The chemical problem at this site was a surface that mixed exposed isoleucines with aspartates and glutamates. A binder had to cover greasy side chains without burying the neighbouring negative charges unpaired. The target was a GRAM domain-containing protein from Candidatus Lokiarchaeota archaeon, and the binder was a nanobody, numbered sequentially along its chain. All structures and outcomes here were computed, and none was confirmed by experiment.

Target sequence: MVKLFGKKIRRILEKFNEGDIILVSKWANFFGQKSKGSKQVRGNGVLVLTKEELFFQMFLPKRILKVSINDIIDVKKESHHLRKTKYIDLLKVEFIIENGEEDSVAWWVKKLEDWITKIDVLIK

Starting nanobody: EVQLVESGGGLVQAGGSLRLSCAASGSISNLAYIGWYRQAPGKQRVVVASILRGGSTYYSNSVKGRFTISRDNAKNTVYLQMNSLKPEDTAVYYCWLRKFGGLEYWGQGTQVTVSS

Predicted starting complex, target first:
Amino acid sequence: MVKLFGKKIRRILEKFNEGDIILVSKWANFFGQKSKGSKQVRGNGVLVLTKEELFFQMFLPKRILKVSINDIIDVKKESHHLRKTKYIDLLKVEFIIENGEEDSVAWWVKKLEDWITKIDVLIK
Amino acid sequence: EVQLVESGGGLVQAGGSLRLSCAASGSISNLAYIGWYRQAPGKQRVVVASILRGGSTYYSNSVKGRFTISRDNAKNTVYLQMNSLKPEDTAVYYCWLRKFGGLEYWGQGTQVTVSS
Repeated sequence: MVKLFGKKIRRILEKFNEGDIILVSKWANFFGQKSKGSKQVRGNGVLVLTKEELFFQMFLPKRILKVSINDIIDVKKESHHLRKTKYIDLLKVEFIIENGEEDSVAWWVKKLEDWITKIDVLIK
Repeated sequence: EVQLVESGGGLVQAGGSLRLSCAASGSISNLAYIGWYRQAPGKQRVVVASILRGGSTYYSNSVKGRFTISRDNAKNTVYLQMNSLKPEDTAVYYCWLRKFGGLEYWGQGTQVTVSS
């Protein structure tokens, strides 16, 4: 699985100078963007944090999401119900979109607390 | 606890200007953003403008180019300069403050009425 997307991951990360990258998740699971509604596709992709943006690119279908650090208004852990008694913790990022309304996105990532701490430092 | 007090509303003719003020008092640590919403008669409360902790500003499409939000951090006050006012800008304008962690605070509102 990692080998299947290894070339794609490398191509995605080549968009960034190595020294600018604060965090990378090569296998983040996208749980959706609030403004896109309930019928959007979930999937795995690469999540990258820099001083200027939070960048996500889904493997299949190809979808790119960028959130400027300057637009982020909160970062938190969100408990998400999967099924029955199963819950997982997600990285939830809240931000302002161009028309001044609030939006949010969520991912599952390894080392969730690292992501929360690093983003928190950048936006505070 | 935060208190928000709006002022500067009133009656103005179309094409005129008003400046709203929102004074924030109490504990304003961990401010994420502060801004203005408005509610016209019979309509939902909608965002007008906001200014983030870092100074970035955002405007609804209906007011972009006509309204300017600004902040005086020393006075803990946010302003909304409203130019080229139209009758459809008639509403109660609310100051709104959000802290990191999800706490929200609202002012009691100030009436703006734009006559044609």

At the start, binder A32, Y33 and L52 covered the target's I73 and I96, which lay on strands. Binder R98 formed salt bridges with target D74, E94 and E102.

## Candidate 1: Y33W

For Y33W, the prediction was a loss in binding. The binder's CDR1 tyrosine had rested on target I73 and I96 and hydrogen-bonded to E102. With tryptophan, no reliable complex emerged, perhaps because the larger ring fitted poorly. The starting design was kept.

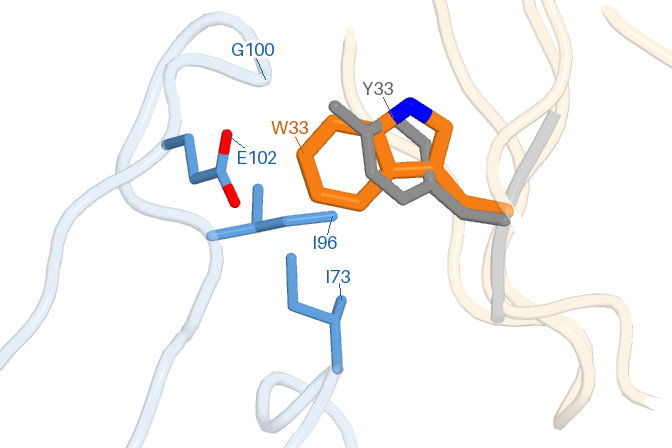
Y33W near target I73, I96 and E102, with the old side chain gray, the new one orange and target residues blue. Throughout, dashed lines are the polar contacts of just the one model drawn; some don't hold up in repeat predictions, and the text doesn't count them.

## Candidate 2: Y58A and F100R

Given Y58A and F100R, the variant was expected to surpass the starting design in binding. In CDR2, binder Y58 had hydrogen-bonded to target D71 and leaned on I96, whereas alanine only grazed the stretch from I96 to G100. In CDR3, F100 had lain against target I73, I123 and K124. Arginine still touched I123 and formed salt bridges with D74 and D120, although binder R98 lost its bridge to D74.

A long, positive side chain plausibly suited this mixed patch, but neither replacement was tested alone. Both were carried forward.

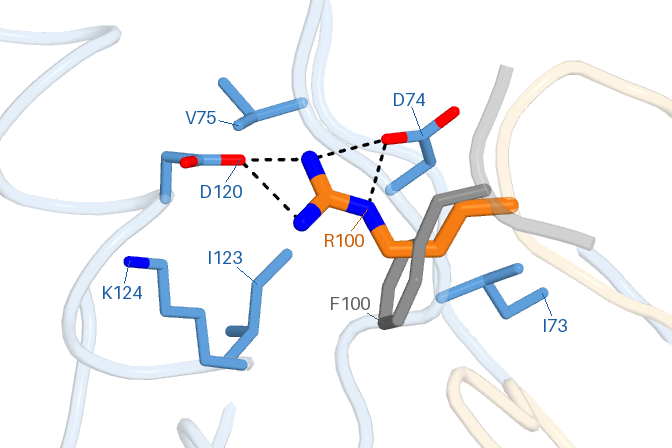
F100R with target I73, D74, D120, I123 and K124.

## Candidate 3: R98D

The R98D variant was judged a severely impaired binder in the model. The CDR3 arginine had touched target I73 and paired with E94 and E102. Aspartate left the placement uncertain, probably because it offered negative charge to an already acidic patch.

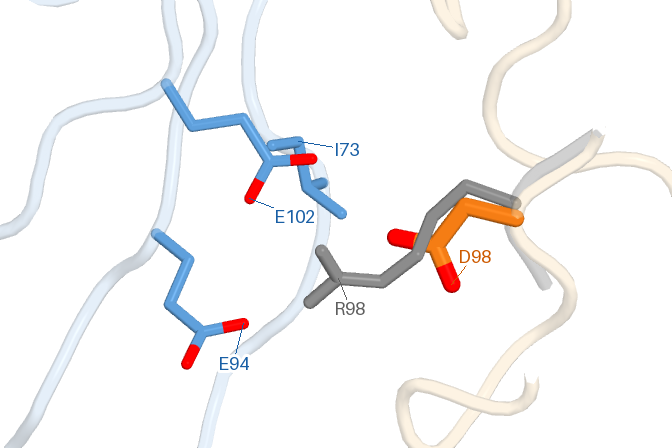
R98D laid onto the earlier design's pose, with target I73, E94 and E102.

## Candidate 4: G54L and R98N

G54L with R98N brought a large loss in predicted affinity, with no dependable pose. Binder G54, in CDR2, had only brushed target N70, and leucine added bulk there. Neutral asparagine could not reproduce R98's salt bridges to target E94 and E102. Either replacement could have been responsible.

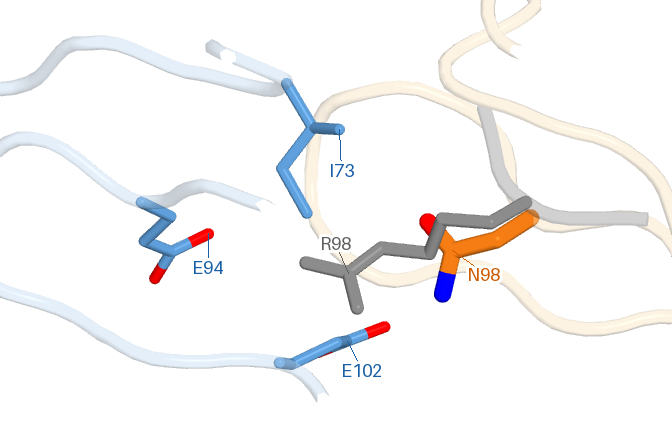
R98N with target I73, E94 and E102.

## Candidate 5: L52V and R98Y

For L52V with R98Y, computed binding was sharply down, and the complex was poorly defined. Binder L52, in CDR2, had packed against target D71 and I96, and valine had less reach. Tyrosine supplied bulk at 98 but no charge. The effects could not be separated, though the result again fitted a need for positive charge at 98.

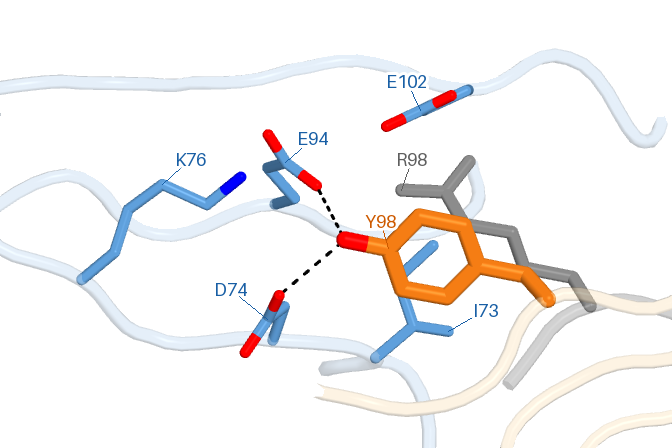
R98Y with target I73, D74, K76, E94 and E102.

## Candidate 6: Y33T

The prediction for Y33T was essentially no change in binding. Threonine only skimmed target I73 and I96 and lost tyrosine's hydrogen bond to E102, while binder E104 came close to the like-charged E102. The contacts did not explain why this cost so little, but the ring appeared dispensable. Y33 stayed.

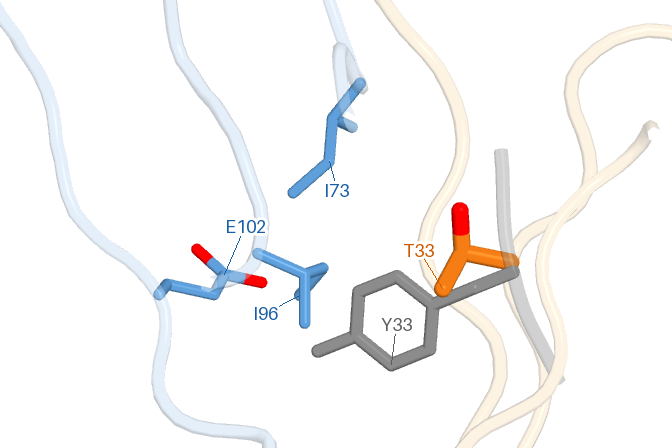
Y33T with target I73, I96 and E102.

## Candidate 7: G101I

Given G101I, the variant was expected to bind far more weakly than the best design so far. This CDR3 glycine had hydrogen-bonded through its backbone to target D74. Isoleucine gave no convincing complex, possibly because a branched side chain obstructed that close approach or restricted the loop's shape.

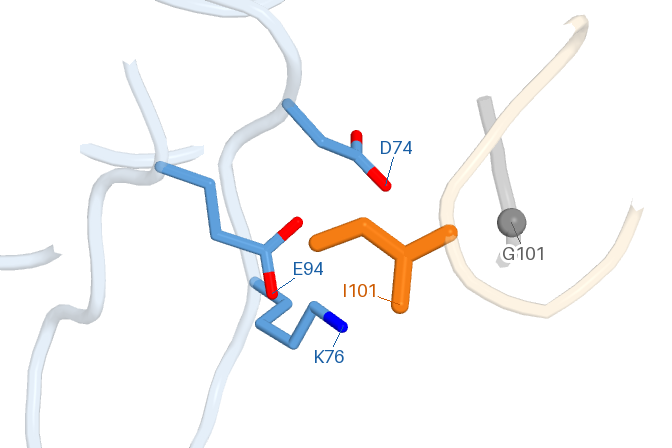
G101I laid onto the earlier design's pose, with target D74, K76 and E94.

## Candidate 8: Y33K and L52K

The Y33K and L52K variant was predicted to be a much poorer binder, and its position on the target was unresolved. Binder Y33 and L52 had together covered target I96 while touching E102 and D71, respectively. Lysines might have paired with those acids, but charge over the isoleucines was probably costly.

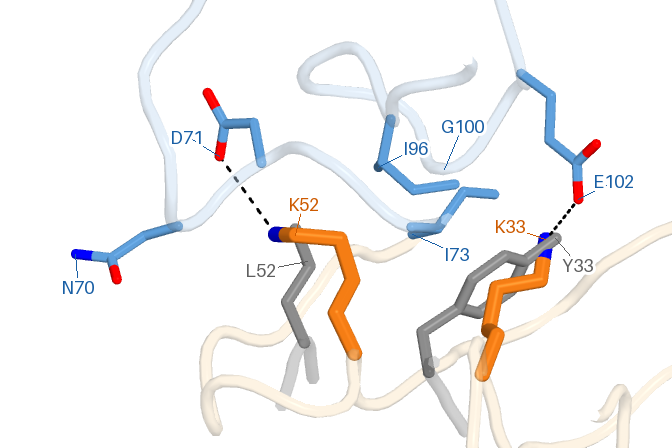
Y33K and L52K with target D71, I73, I96 and E102.

## Candidate 9: Y33K

Y33K alone produced a loss in modelled affinity, again without a trustworthy pose. Since threonine had been tolerated, losing tyrosine's contacts was an unlikely explanation by itself. Charge beside target I73 and I96 seemed the likelier trouble. The steeper drop in the previous candidate suggested that L52K had added its own penalty.

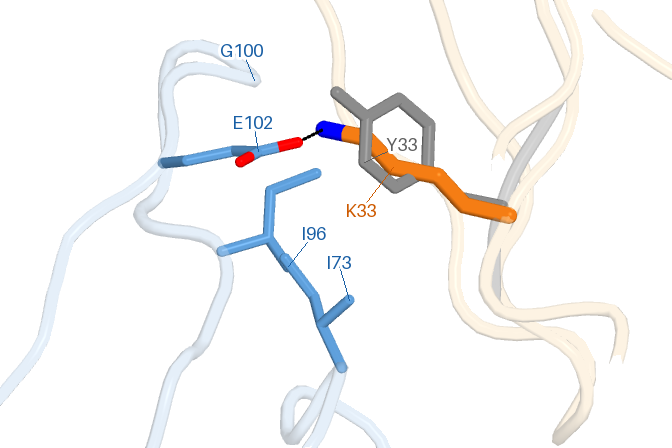
Y33K with target I73, I96 and E102.

## Candidate 10: L52Y and R53K

With L52Y and R53K, predicted binding fell steeply, and no clear arrangement was found. In CDR2, binder R53 had hydrogen-bonded to the backbone of target I72, I73 and I123. Lysine kept the charge but changed the bonding geometry, while tyrosine may have crowded the space L52 had filled against target D71 and I96. Neither effect was isolated.

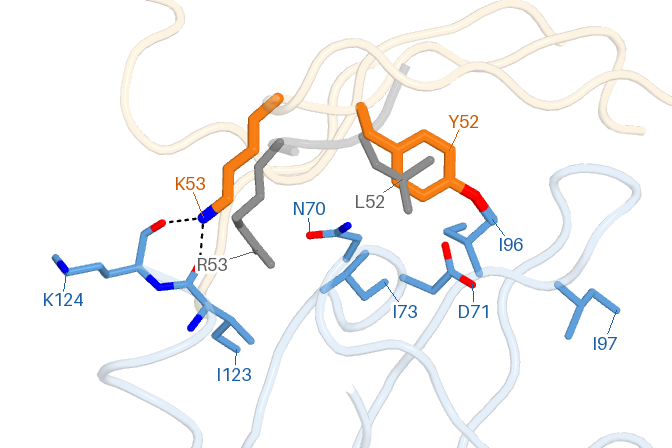
L52Y and R53K with target D71, I73, I96 and I123.

## Candidate 11: R100G

The forecast for R100G was a large loss in binding, with no settled pose. Glycine removed the side chain that had bridged to target D74 and D120 and rested on I123. It also made CDR3 more flexible, which may have added to the cost.

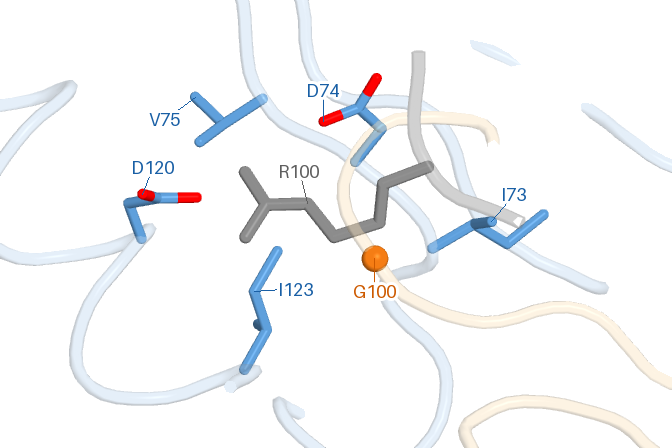
R100G with target D74, D120 and I123.

## Candidate 12: R53H

Given R53H, the variant was expected to outdo the best design so far in binding. Histidine gave up arginine's hydrogen bonds to the target backbone and only lightly touched I123 and K124. Binder L52 gained contact with target I73, while binder R98 neared the like-charged K76. The shorter side chain may have let CDR2 settle against I73, though the contacts offered only a partial explanation. R53H was carried forward.

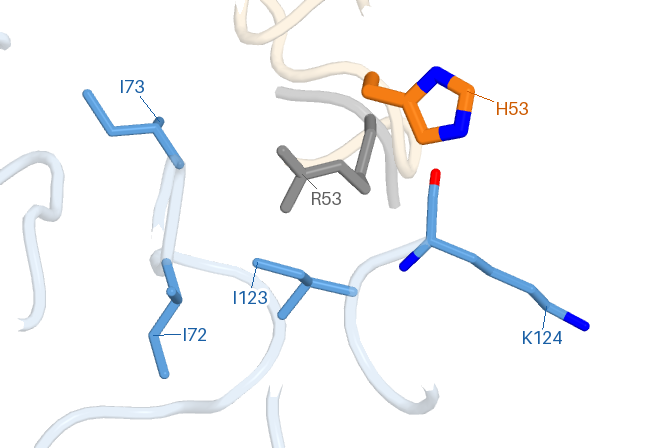
R53H with target I72, I73, I123 and K124.

## Candidate 13: E104G

The E104G variant came out as a badly weakened binder in the prediction, and could not be placed reliably. This CDR3 glutamate had made no lasting contact with the target, so the contacts did not account for the loss. A change in loop shape was one possibility.

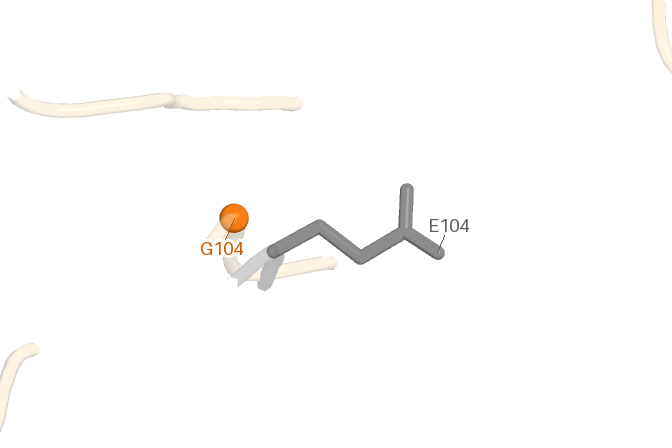
E104G, with no target residue close enough to be drawn.

## Candidate 14: S56K

S56K left computed affinity about the same. In CDR2, binder S56 had touched target N70 and hydrogen-bonded to D71. Lysine kept the N70 contact and traded the hydrogen bond for a salt bridge. Such a trade can yield little, because charged groups must shed water to pair. The serine was retained.

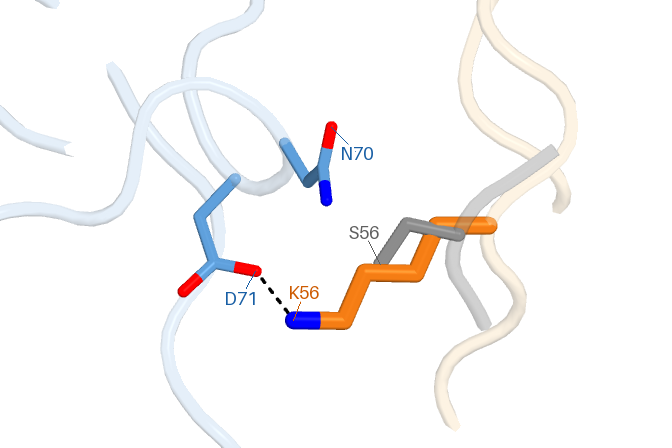
S56K with target N70 and D71.

## Candidate 15: A58V and R100N

For A58V with R100N, modelled binding was far lower, and the pose was indeterminate. Valine added bulk where binder A58 had grazed target I96 and its neighbours. Asparagine could not preserve R100's salt bridges to target D74 and D120. That loss was a plausible cause, given R100G, but valine's share remained unknown.

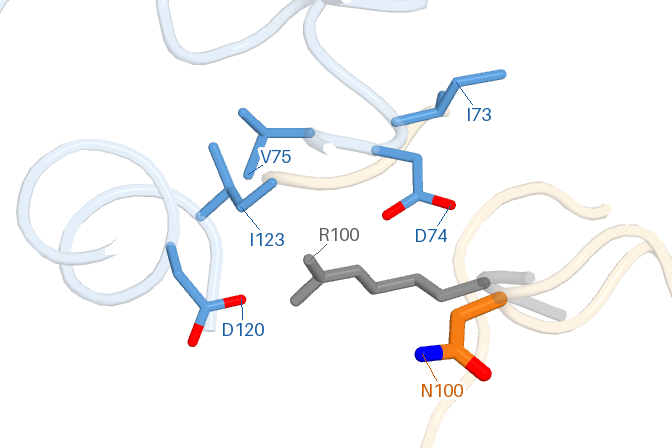
R100N laid onto the earlier design's pose, with target D74, D120 and I123.

## Candidate 16: S56K and E104G

The prediction for S56K with E104G was a large gain in binding. Binder K56 lay against target N70 and D71, with a salt bridge replacing serine's hydrogen bond to D71. G104, like the glutamate before it, made no stable target contact. Binder S50 gained a hydrogen bond to the backbone of target G100.

Separately, S56K had been neutral and E104G strongly unfavourable, so the gain belonged to the pair. A more positive binder might have suited the acidic site, but neither that nor the contacts explained the reversal. Both replacements were kept.

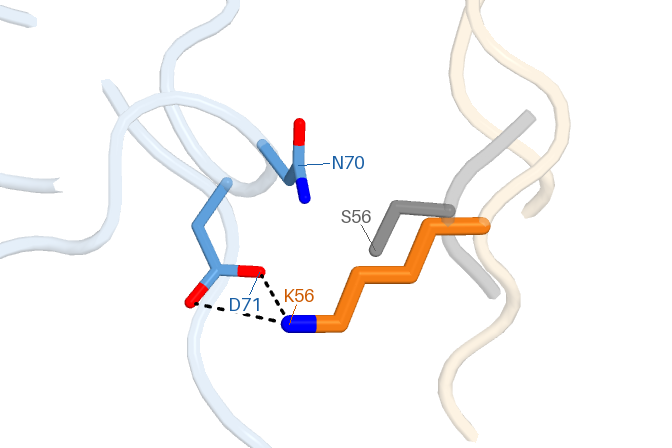
S56K with target N70 and D71.

## The resulting design

The best design overall carried R53H, S56K, Y58A, F100R and E104G. It was predicted to bind far better than the start, with a confidently modelled interface in which binder R98 again paired with target D74.

Final nanobody: EVQLVESGGGLVQAGGSLRLSCAASGSISNLAYIGWYRQAPGKQRVVVASILHGGKTAYSNSVKGRFTISRDNAKNTVYLQMNSLKPEDTAVYYCWLRKRGGLGYWGQGTQVTVSS

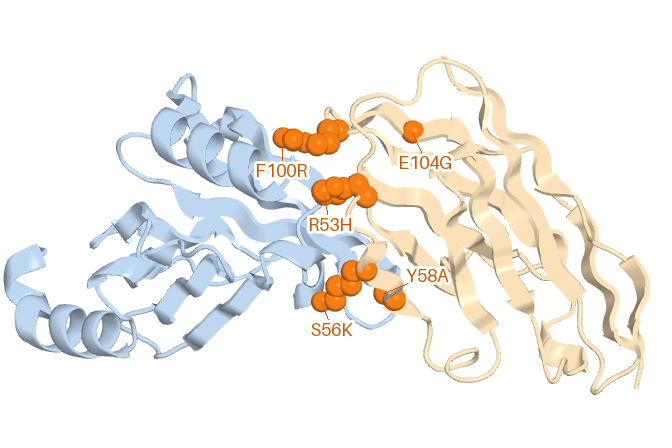
The whole final complex, with the target pale blue, the binder pale orange and the side chains that differ from the start as orange spheres.

## What the predictions favoured

The predictions favoured long, positive side chains facing the target's acids: binder R98 for D74, E94 and E102, and binder R100 for D74 and D120. Glycine at binder 101 suited a close backbone approach to target D74.

Over target I73 and I96, they favoured uncharged residues of suitable size: tyrosine or threonine at binder 33, and leucine at 52, although 52 was never varied alone. Histidine was preferred to arginine at binder 53, beside target I123. Alanine at 58 was supported only alongside R100, and lysine at 56, facing target D71, helped only together with G104.

The changes to avoid were removing either CDR3 arginine, putting isoleucine at 101, placing tryptophan or lysine at 33, and introducing G104 without K56.